An arginine, the middle one of three along a helical stretch, juts from the site studied here, near an exposed strand edge. The target is a bacterial alpha/beta hydrolase, or possibly one domain of it, and the binder is a 63-residue minibinder. Every structure and binding effect below is computed, not measured.

Target sequence: MAGEPRLETTVHVAGGSFGGDGPDSLRNPALYIGGDEDFATANMERDYTNTDVPVWFNVLDDTDHIYATRNGRHLITAWLRWHLADEEFRRTEDFLSPDCTFCGLGEVRHKNW

Starting binder: MHTTEEKIQAIDLLLEELEEKGLYGPLDIHVYDDDSIDADLSESESKKNEKAKRILKDILKSL

Predicted complex (target, then binder):
């Protein structure tokens, strides 16, 4: 609790770590948003495989490298309301249930919850 | 210094401004347990830019 600031959560859009060090700093839940038409999504899949924290990853339908941030805007905001604003109903309704709000945006995977 | 609502609003405004300016690429948002937030936009493995970080800083100053 005391000491240096620690990451509470992270959001990663349109690419994974370039240096291979992205998962090294993760201690808390992470959100990944990629595009199904973005070749950078492969880096995100690698980082997803290598992380051991709770993680949620959506590869958005019909989304390229340029539009991933726009197409994921509301997903990012809902994530922050869950983790920063303590809107805990979003855990199930927006993210982790089989028919979650954001499940229809693309292919979802998650682990370590 | 900022409320949780202001931090969420700042990120939403950042995302809107990135779209308006045509700034894209890998985006990383870091939220720390001391309530600070940071954003990084990357161009390549060996080259990063400060545009998202600067935009977020300016937004937070305006709130």
């Amino acid at each position: 609790m005391a000491g240096e600031p620690r990451l509470e959560t992270t959001v990663h859009v349109a690419g994974g770590s370039f240096g291979g060090d992205g998962p090294d700093s993760l201690r808390n839940p992470a959100l990944y948003i990629g595009g199904d038409e973005d070749f950078a999504t492969a880096n995100m899949e690698r980082d997803y495989t290598n992380t051991d924290v709770p993680v949620w990853f959506n590869v958005l339908d019909d989304t390229d490298h340029i539009y991933a941030t726009r197409n994921g805007r509301h997903l990012i905001t809902a994530w922050l309301r869950w983790h920063l604003a303590d809107e805990e109903f979003r855990r199930t309704e927006d993210f982790l249930s089989p028919d979650c709000t954001f499940c229809g945006l693309g292919e979802v995977r998650h682990k370590n919850w | 210094m900022h409320t949780t609502e202001e931090k969420i609003q700042a990120i939403d405004l950042l995302l809107e401004e990135l779209e308006e300016k045509g700034l894209y690429g890998p985006l990383d948002i870091h939220v720390y347990d001391d309530d600070s937030i940071d954003a990084d936009l990357s161009e390549s493995e060996s080259k990063k830019n400060e545009k998202a970080k600067r935009i977020l800083k300016d937004i937070l100053k305006s709130l």

The binder's first helix lies against the target's helical surface, with binder Asp12 and Glu16 meeting that arginine, target Arg73. Binder residues 27 to 33 pair with the target's strand edge through backbone hydrogen bonds. All mutations are in the binder, and each mutant is made from and compared with the parent, the best design so far.

## Mutant 1

Problem: In predicted binding, is Ile11Met/Glu16Asp/Tyr24Met an improvement or a regression over the parent?

Solution: A regression. Met24 leaves target His65 and Ile66 for Thr69 and Arg70. The shorter Asp16 keeps the salt bridge to target Arg73 but loses its packing, and binder Asp12 loses its own bridge. Met11 still meets target Leu80, so the cost may lie in the other two changes.

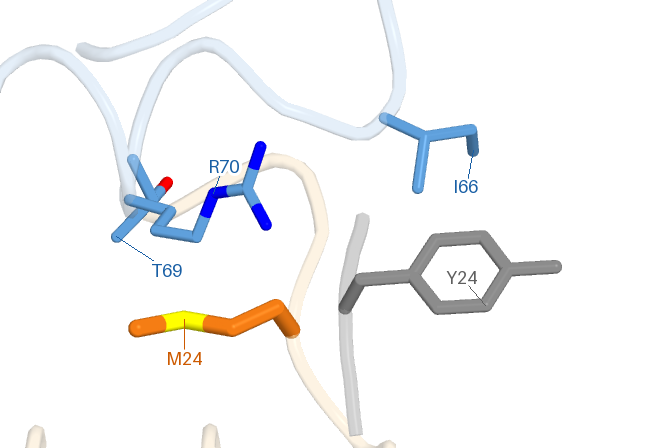
Tyr24Met near target Ile66, Thr69 and Arg70, with the old binder overlaid on the new pose, the old side chain gray, the new one orange and target residues blue. Here and below, any dashes link polar atoms that lie close in one sampled model; the discussion ignores those that don't recur across predictions.

## Mutant 2

Problem: How does Glu6Gln/Glu16Gln/Pro26Gln affect modelled recognition of the target?

Solution: Recognition improves, and this becomes the parent. Gln26 gives up target His65 but keeps Ala14 and Gly15, and its amide hydrogen-bonds to the backbone of Gly16, a plausible source of the gain. Gln16 surrenders the salt bridge to target Arg73, and position 6 has no lasting contact before or after.

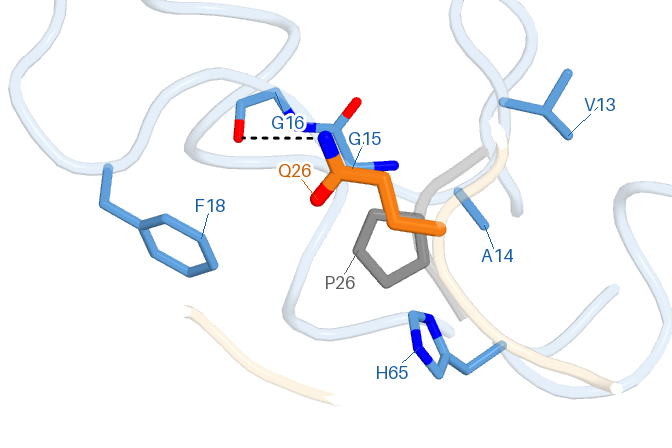
Pro26Gln beside target Ala14, Gly15, Gly16 and His65.

## Mutant 3

Problem: How is Thr4Ala/Tyr24His expected to fare against the target?

Solution: It fares better, and both mutations are carried forward. Ala4 still rests on target Leu84 and Ala85, and His24 on target Ile66. Binder Lys7 now reaches target Leu84, and binder Asp12 reaches target Thr77, so the smaller side chains may let the helix settle closer.

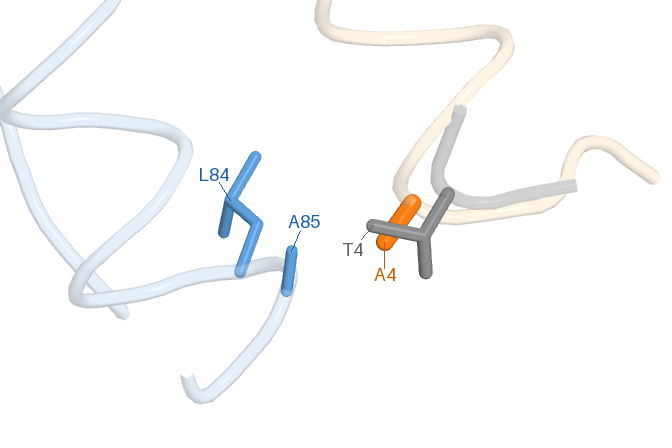
Thr4Ala beside target Leu84 and Ala85.

## Mutant 4

Problem: How does Ala4Phe/Glu5Leu/Val31Thr change predicted binding?

Solution: It erodes binding. Leu5 cannot form the salt bridge to target Arg81, and bulky Phe4 loses target Ala85. Thr31 keeps the strand pairing and adds a hydrogen bond to the backbone of target Thr9, but brings a polar group near the nonpolar Leu84. Any of these could contribute.

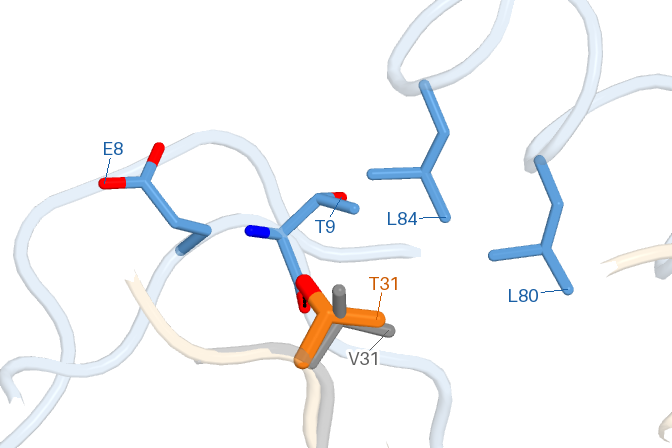
Val31Thr among target Glu8, Thr9, Leu80 and Leu84.

## Mutant 5

Problem: Is computed binding increased, decreased or unchanged by Asp12Asn/Leu27Arg/Asp34Ser?

Solution: Greatly decreased. Asn12 trades the salt bridge to target Arg73 for hydrogen bonds, and Ser34 only grazes target Pro5. Arg27 keeps its backbone bond to target Val13 and now lies against it, while binder Ile29 loses its packing on target Val11. A charge beside these valines may be unwelcome, though that mutation is not tested alone.

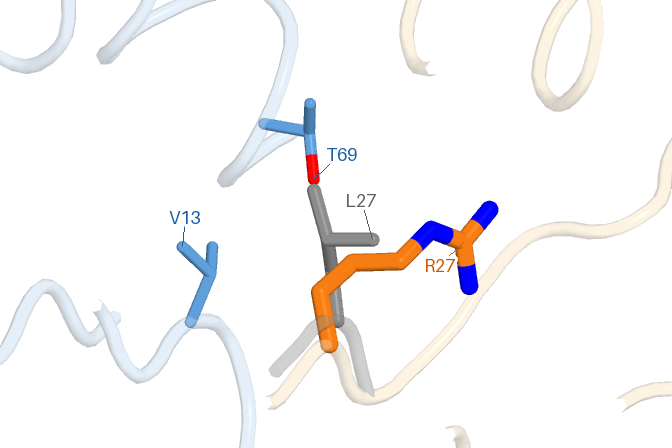
Leu27Arg near target Val13 and Thr69.

## Mutant 6

Problem: Does Leu15Gln/Glu45Pro make a predicted improvement or a regression?

Solution: A regression. Leu15 lies against target Arg73 and Ile76, whereas Gln15 keeps Ile76 and shifts to Thr69. An amide is probably a poorer partner than leucine for this hydrocarbon surface. Pro45, in a loop, also drops the contact with target Phe18.

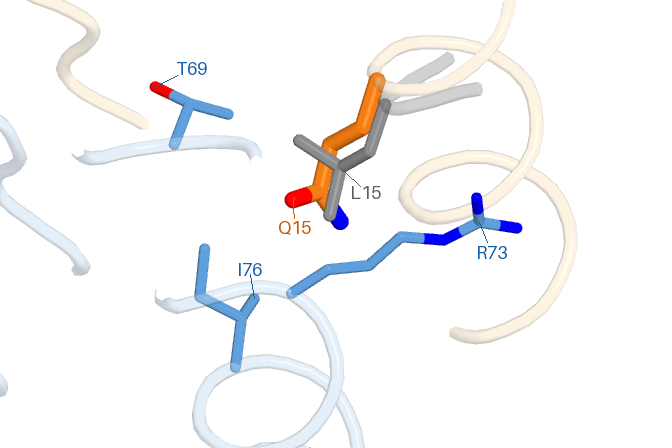
Leu15Gln beside target Thr69, Arg73 and Ile76.

## Mutant 7

Problem: What does Ile11Thr/Glu19Arg/Tyr32Ile do to modelled recognition?

Solution: Recognition suffers, and each change offers a possible reason. Thr11 presents less nonpolar surface to target Leu80. Arg19 sets a positive charge beside target Arg70. Ile32 merely brushes target Pro5 and Leu7, which the tyrosine ring covers in the parent.

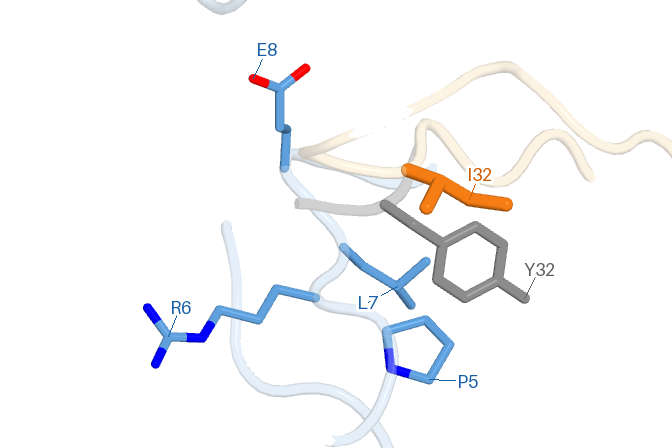
Tyr32Ile near target Pro5, Arg6, Leu7 and Glu8.

## Mutant 8

Problem: How does Glu19Ile/Val31Ile/Asp33Ala fare against the parent in the prediction?

Solution: About equally, so the parent stays. Ile19 still leans on target Arg70, and Ile31 preserves both the strand pairing and the packing on target Thr9 and Leu84. Ala33 loses a side-chain hydrogen bond to target Arg6 but retains the backbone one. Neither acid appears essential.

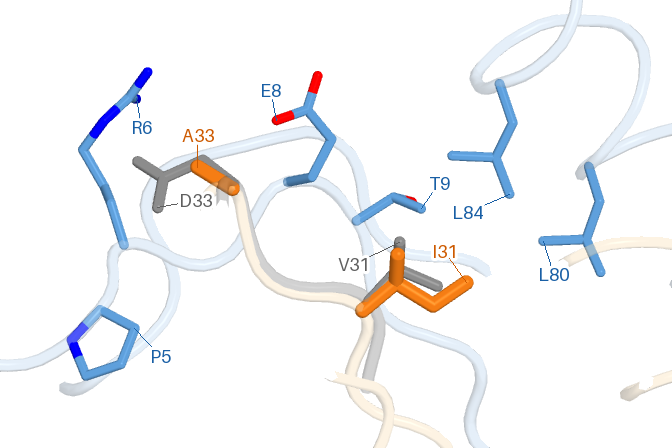
Val31Ile and Asp33Ala with target Arg6, Glu8, Thr9 and Leu84.

## Mutant 9

Problem: How is Ala4Leu/Glu5Gln/Ile29Tyr expected to change binding?

Solution: It erodes binding severely. The mutant cannot be placed reliably on the target, so its contacts offer no explanation. In the parent, Ala4 sits against target Leu84 and Ala85, Glu5 pairs with target Arg81, and Ile29 rests on target Val11. Crowding by the larger side chains is one possibility.

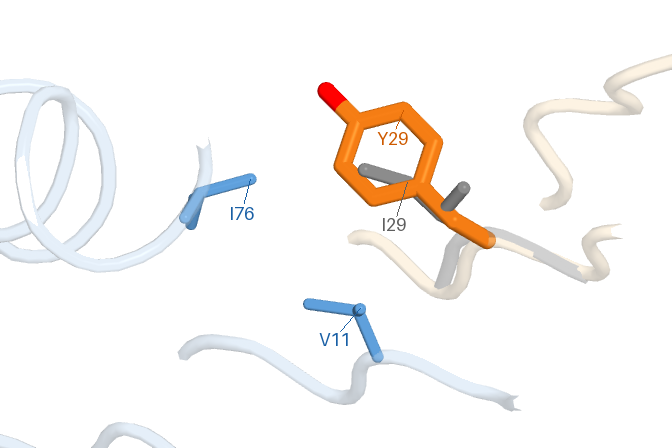
Ile29Tyr with target Val11 and Ile76.

## Mutant 10

Problem: Does Gln26Ala/Tyr32Phe leave predicted binding increased, decreased or unchanged?

Solution: Decreased. Ala26 loses the hydrogen bond to target Gly16 and hardly reaches Ala14 and Gly15. Phe32 covers target Pro5 and Leu7 as tyrosine does. This points toward the loss of glutamine, although the missing tyrosine hydroxyl could also matter.

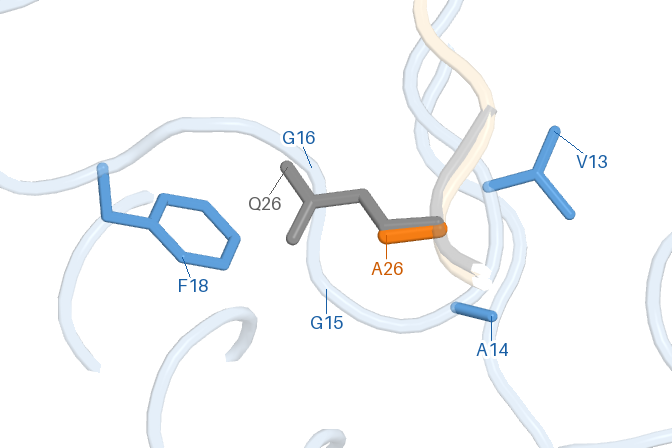
Gln26Ala beside target Ala14, Gly15 and Gly16.

## Mutant 11

Problem: In modelled binding, is Lys7Met/Leu15Ile/Asp33Pro an improvement or a regression?

Solution: Neither; it performs on par and is not kept. Met7 takes over the contact with target Leu84, and Ile15 retains target Arg73 and Ile76 while adding Thr69. Pro33, lacking a backbone NH, loses the hydrogen bonds to target Arg6. This end of the pairing seems forgiving, unless the helix changes compensate.

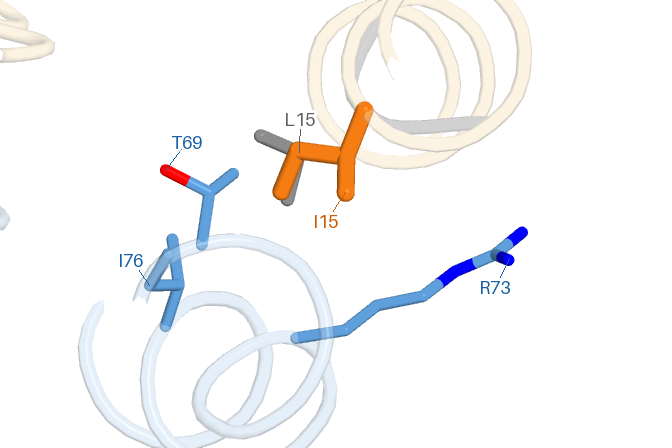
Leu15Ile beside target Thr69, Arg73 and Ile76.

## Mutant 12

Problem: What is the predicted effect of Ile29Tyr/Glu45Trp on recognition?

Solution: Recognition suffers badly. Tyr29 keeps both the backbone bond and the packing with target Val11, while Trp45 leaves target Phe18 and skims His65. These contacts hardly explain so large a drop. Binder Lys7 and Asp12 lose their packing on the target, so the ring at 29 may disturb how the helix sits.

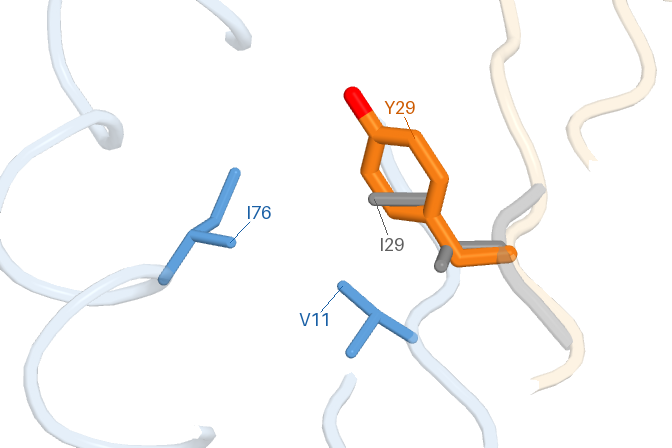
Ile29Tyr near target Val11 and Ile76.

## Mutant 13

Problem: How does Glu19Lys/Ile29Thr fare in computed binding?

Solution: It fares far worse. Lys19 puts like charge next to target Arg70, as arginine does in mutant 7. Thr29 holds the backbone bond to target Val11 but no longer packs against it. Repulsion and a hydroxyl in a nonpolar spot may both contribute.

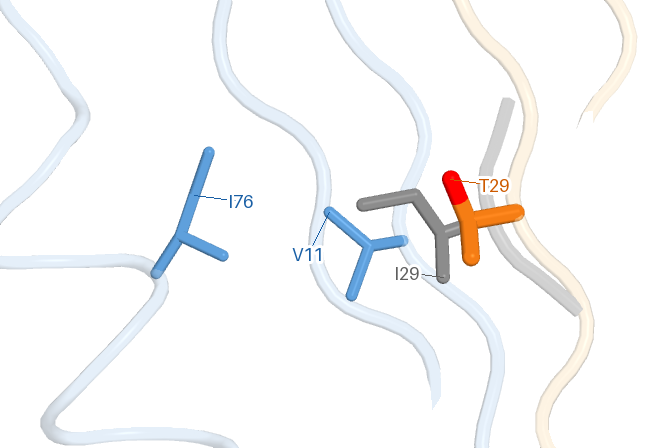
Ile29Thr near target Val11 and Ile76.

## Mutant 14

Problem: How does Glu5Asp/Ile29Val/Glu45Asp alter expected binding?

Solution: It leaves binding about as is, and the parent stays. Asp5 maintains the salt bridge to target Arg81, and Asp45 lets go of target Phe18. Val29 loses the packing on target Val11 just as threonine does, so that contact seems dispensable. Since valine and threonine are similar in shape, nonpolar character may be what counts.

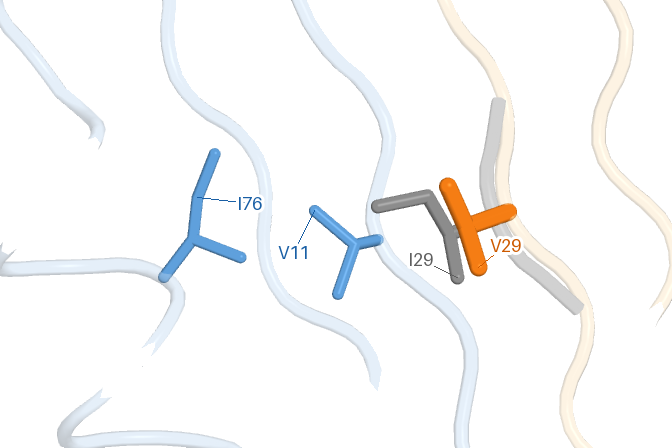
Ile29Val near target Val11 and Ile76.

## Mutant 15

Problem: Is modelled binding increased, decreased or unchanged with Ile8His/Gln16Trp/Val31Lys?

Solution: Decreased, despite new contacts. His8 adds a hydrogen bond to target Arg81, Trp16 lies against target Arg73, and Lys31 forms a salt bridge with target Glu8. However, His8 and Lys31 replace hydrocarbon beside target Leu80 and Leu84, and shielding polar groups from water there may cost more than the new bonds return.

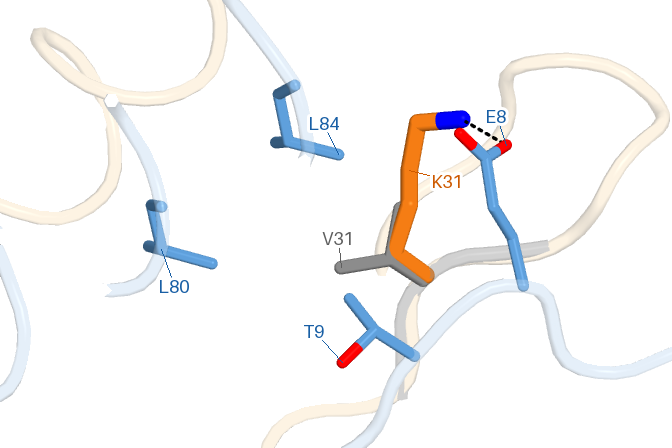
Val31Lys among target Glu8, Thr9, Leu80 and Leu84.

## Mutant 16

Problem: Is Ile8Val/Asp12Thr predicted to be an improvement or a regression?

Solution: Neither; it performs on par, leaving the parent in place. Val8 still meets target Leu80 and Arg81. Thr12 loses the salt bridge to target Arg73 and scarcely reaches Thr77. That bridge therefore looks optional, and its loss is unlikely to explain mutant 5 by itself.

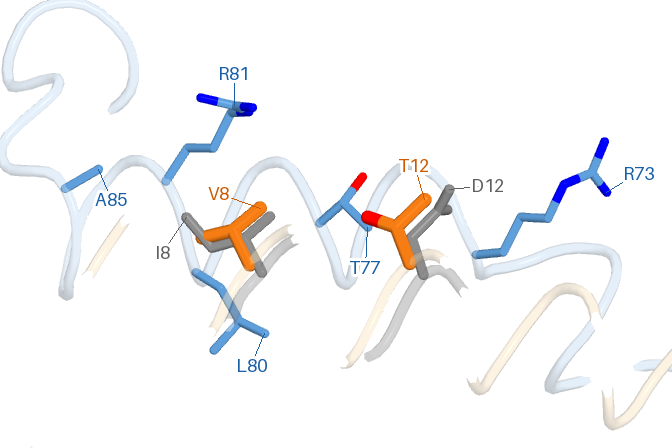
Ile8Val and Asp12Thr facing target Arg73, Thr77, Leu80 and Arg81.

## Mutant 17

Problem: How does Asp34Asn/Ser36Arg/Lys51Glu affect computed recognition?

Solution: Recognition improves, and all three mutations pass to the new parent. Asn34 stays on target Pro5, Arg36 just brushes it, and position 51, in the second helix, remains without steady target contact. Binder Asp12 gains a hydrogen bond to target Thr77, and binder Gln16 and Tyr32 gain packing on target Arg73 and Arg6, but other contacts fade. No clear cause emerges.

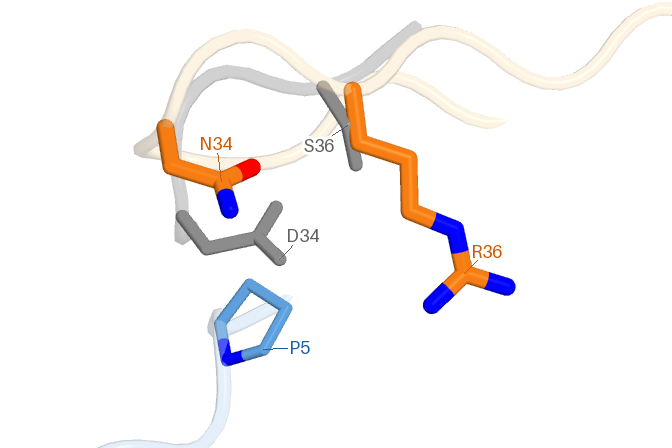
Asp34Asn and Ser36Arg near target Pro5.

## Mutant 18

Problem: How is Ala4Arg/Gln16Tyr/Ile29Trp predicted to fare against the target?

Solution: It fares far worse. Arg4 adds a salt bridge to target Glu8 and a hydrogen bond to the backbone of Leu84. Tyr16 keeps the contact with target Arg73, and Trp29 the backbone bond to target Val11. The contacts give little reason for the drop, but another large ring at 29 is suspect.

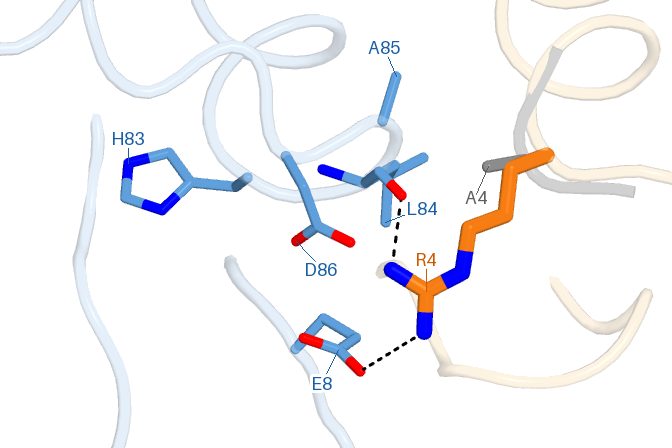
Ala4Arg near target Glu8, Leu84 and Ala85.

## Mutant 19

Problem: How does Glu5Ser/Leu15Val/Ile29Tyr change modelled binding?

Solution: It erodes binding sharply. Ser5 loses the salt bridge to target Arg81, and the shorter Val15 trades target Ile76 for Thr69. Tyr29 pairs with and packs against target Val11, yet it accompanies a large loss in every combination tried, making it the likeliest cause.

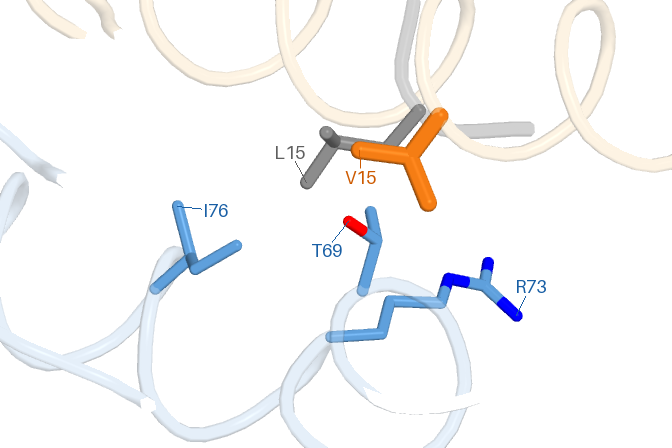
Leu15Val beside target Thr69, Arg73 and Ile76.

## What the target wants

The best design overall is mutant 17, which combines Thr4Ala/Glu6Gln/Glu16Gln/Tyr24His/Pro26Gln/Asp34Asn/Ser36Arg/Lys51Glu. It has a confidently modelled interface and is predicted to bind far better than the starting binder.

Final binder: MHTAEQKIQAIDLLLQELEEKGLHGQLDIHVYDNDRIDADLSESESKKNEEAKRILKDILKSL

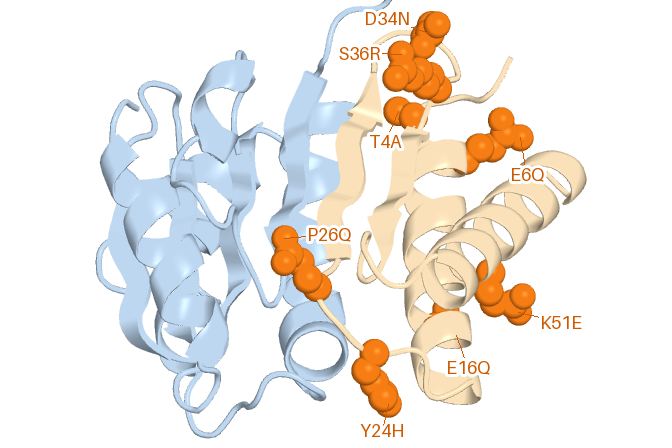
The whole final complex, with the target pale blue, the binder pale orange and side chains that differ from the start as orange spheres.

Because the mutations come in groups, preferences at single positions are inferences. The predictions favor a binder strand paired along target residues 6 to 13, with isoleucine or valine at binder positions 29 and 31 and an aromatic ring at 32 over target Pro5 and Leu7. In the binder's helix, they favor aliphatic side chains at 8, 11 and 15 against target Ile76 and Leu80, a small residue at 4, and an acid at 5 facing target Arg81. In the loop, they favor His24 on target Ile66 and Gln26 reaching the backbone around target Gly15 and Gly16. Salt bridges to target Arg73 appear optional.

The predictions disfavor a large ring or threonine at binder position 29 most consistently. They also weigh against positive charge at 19 beside target Arg70, arginine at 27, bulk at 4, and polar replacements at 8, 11, 15 and 31, even where these add a hydrogen bond or salt bridge.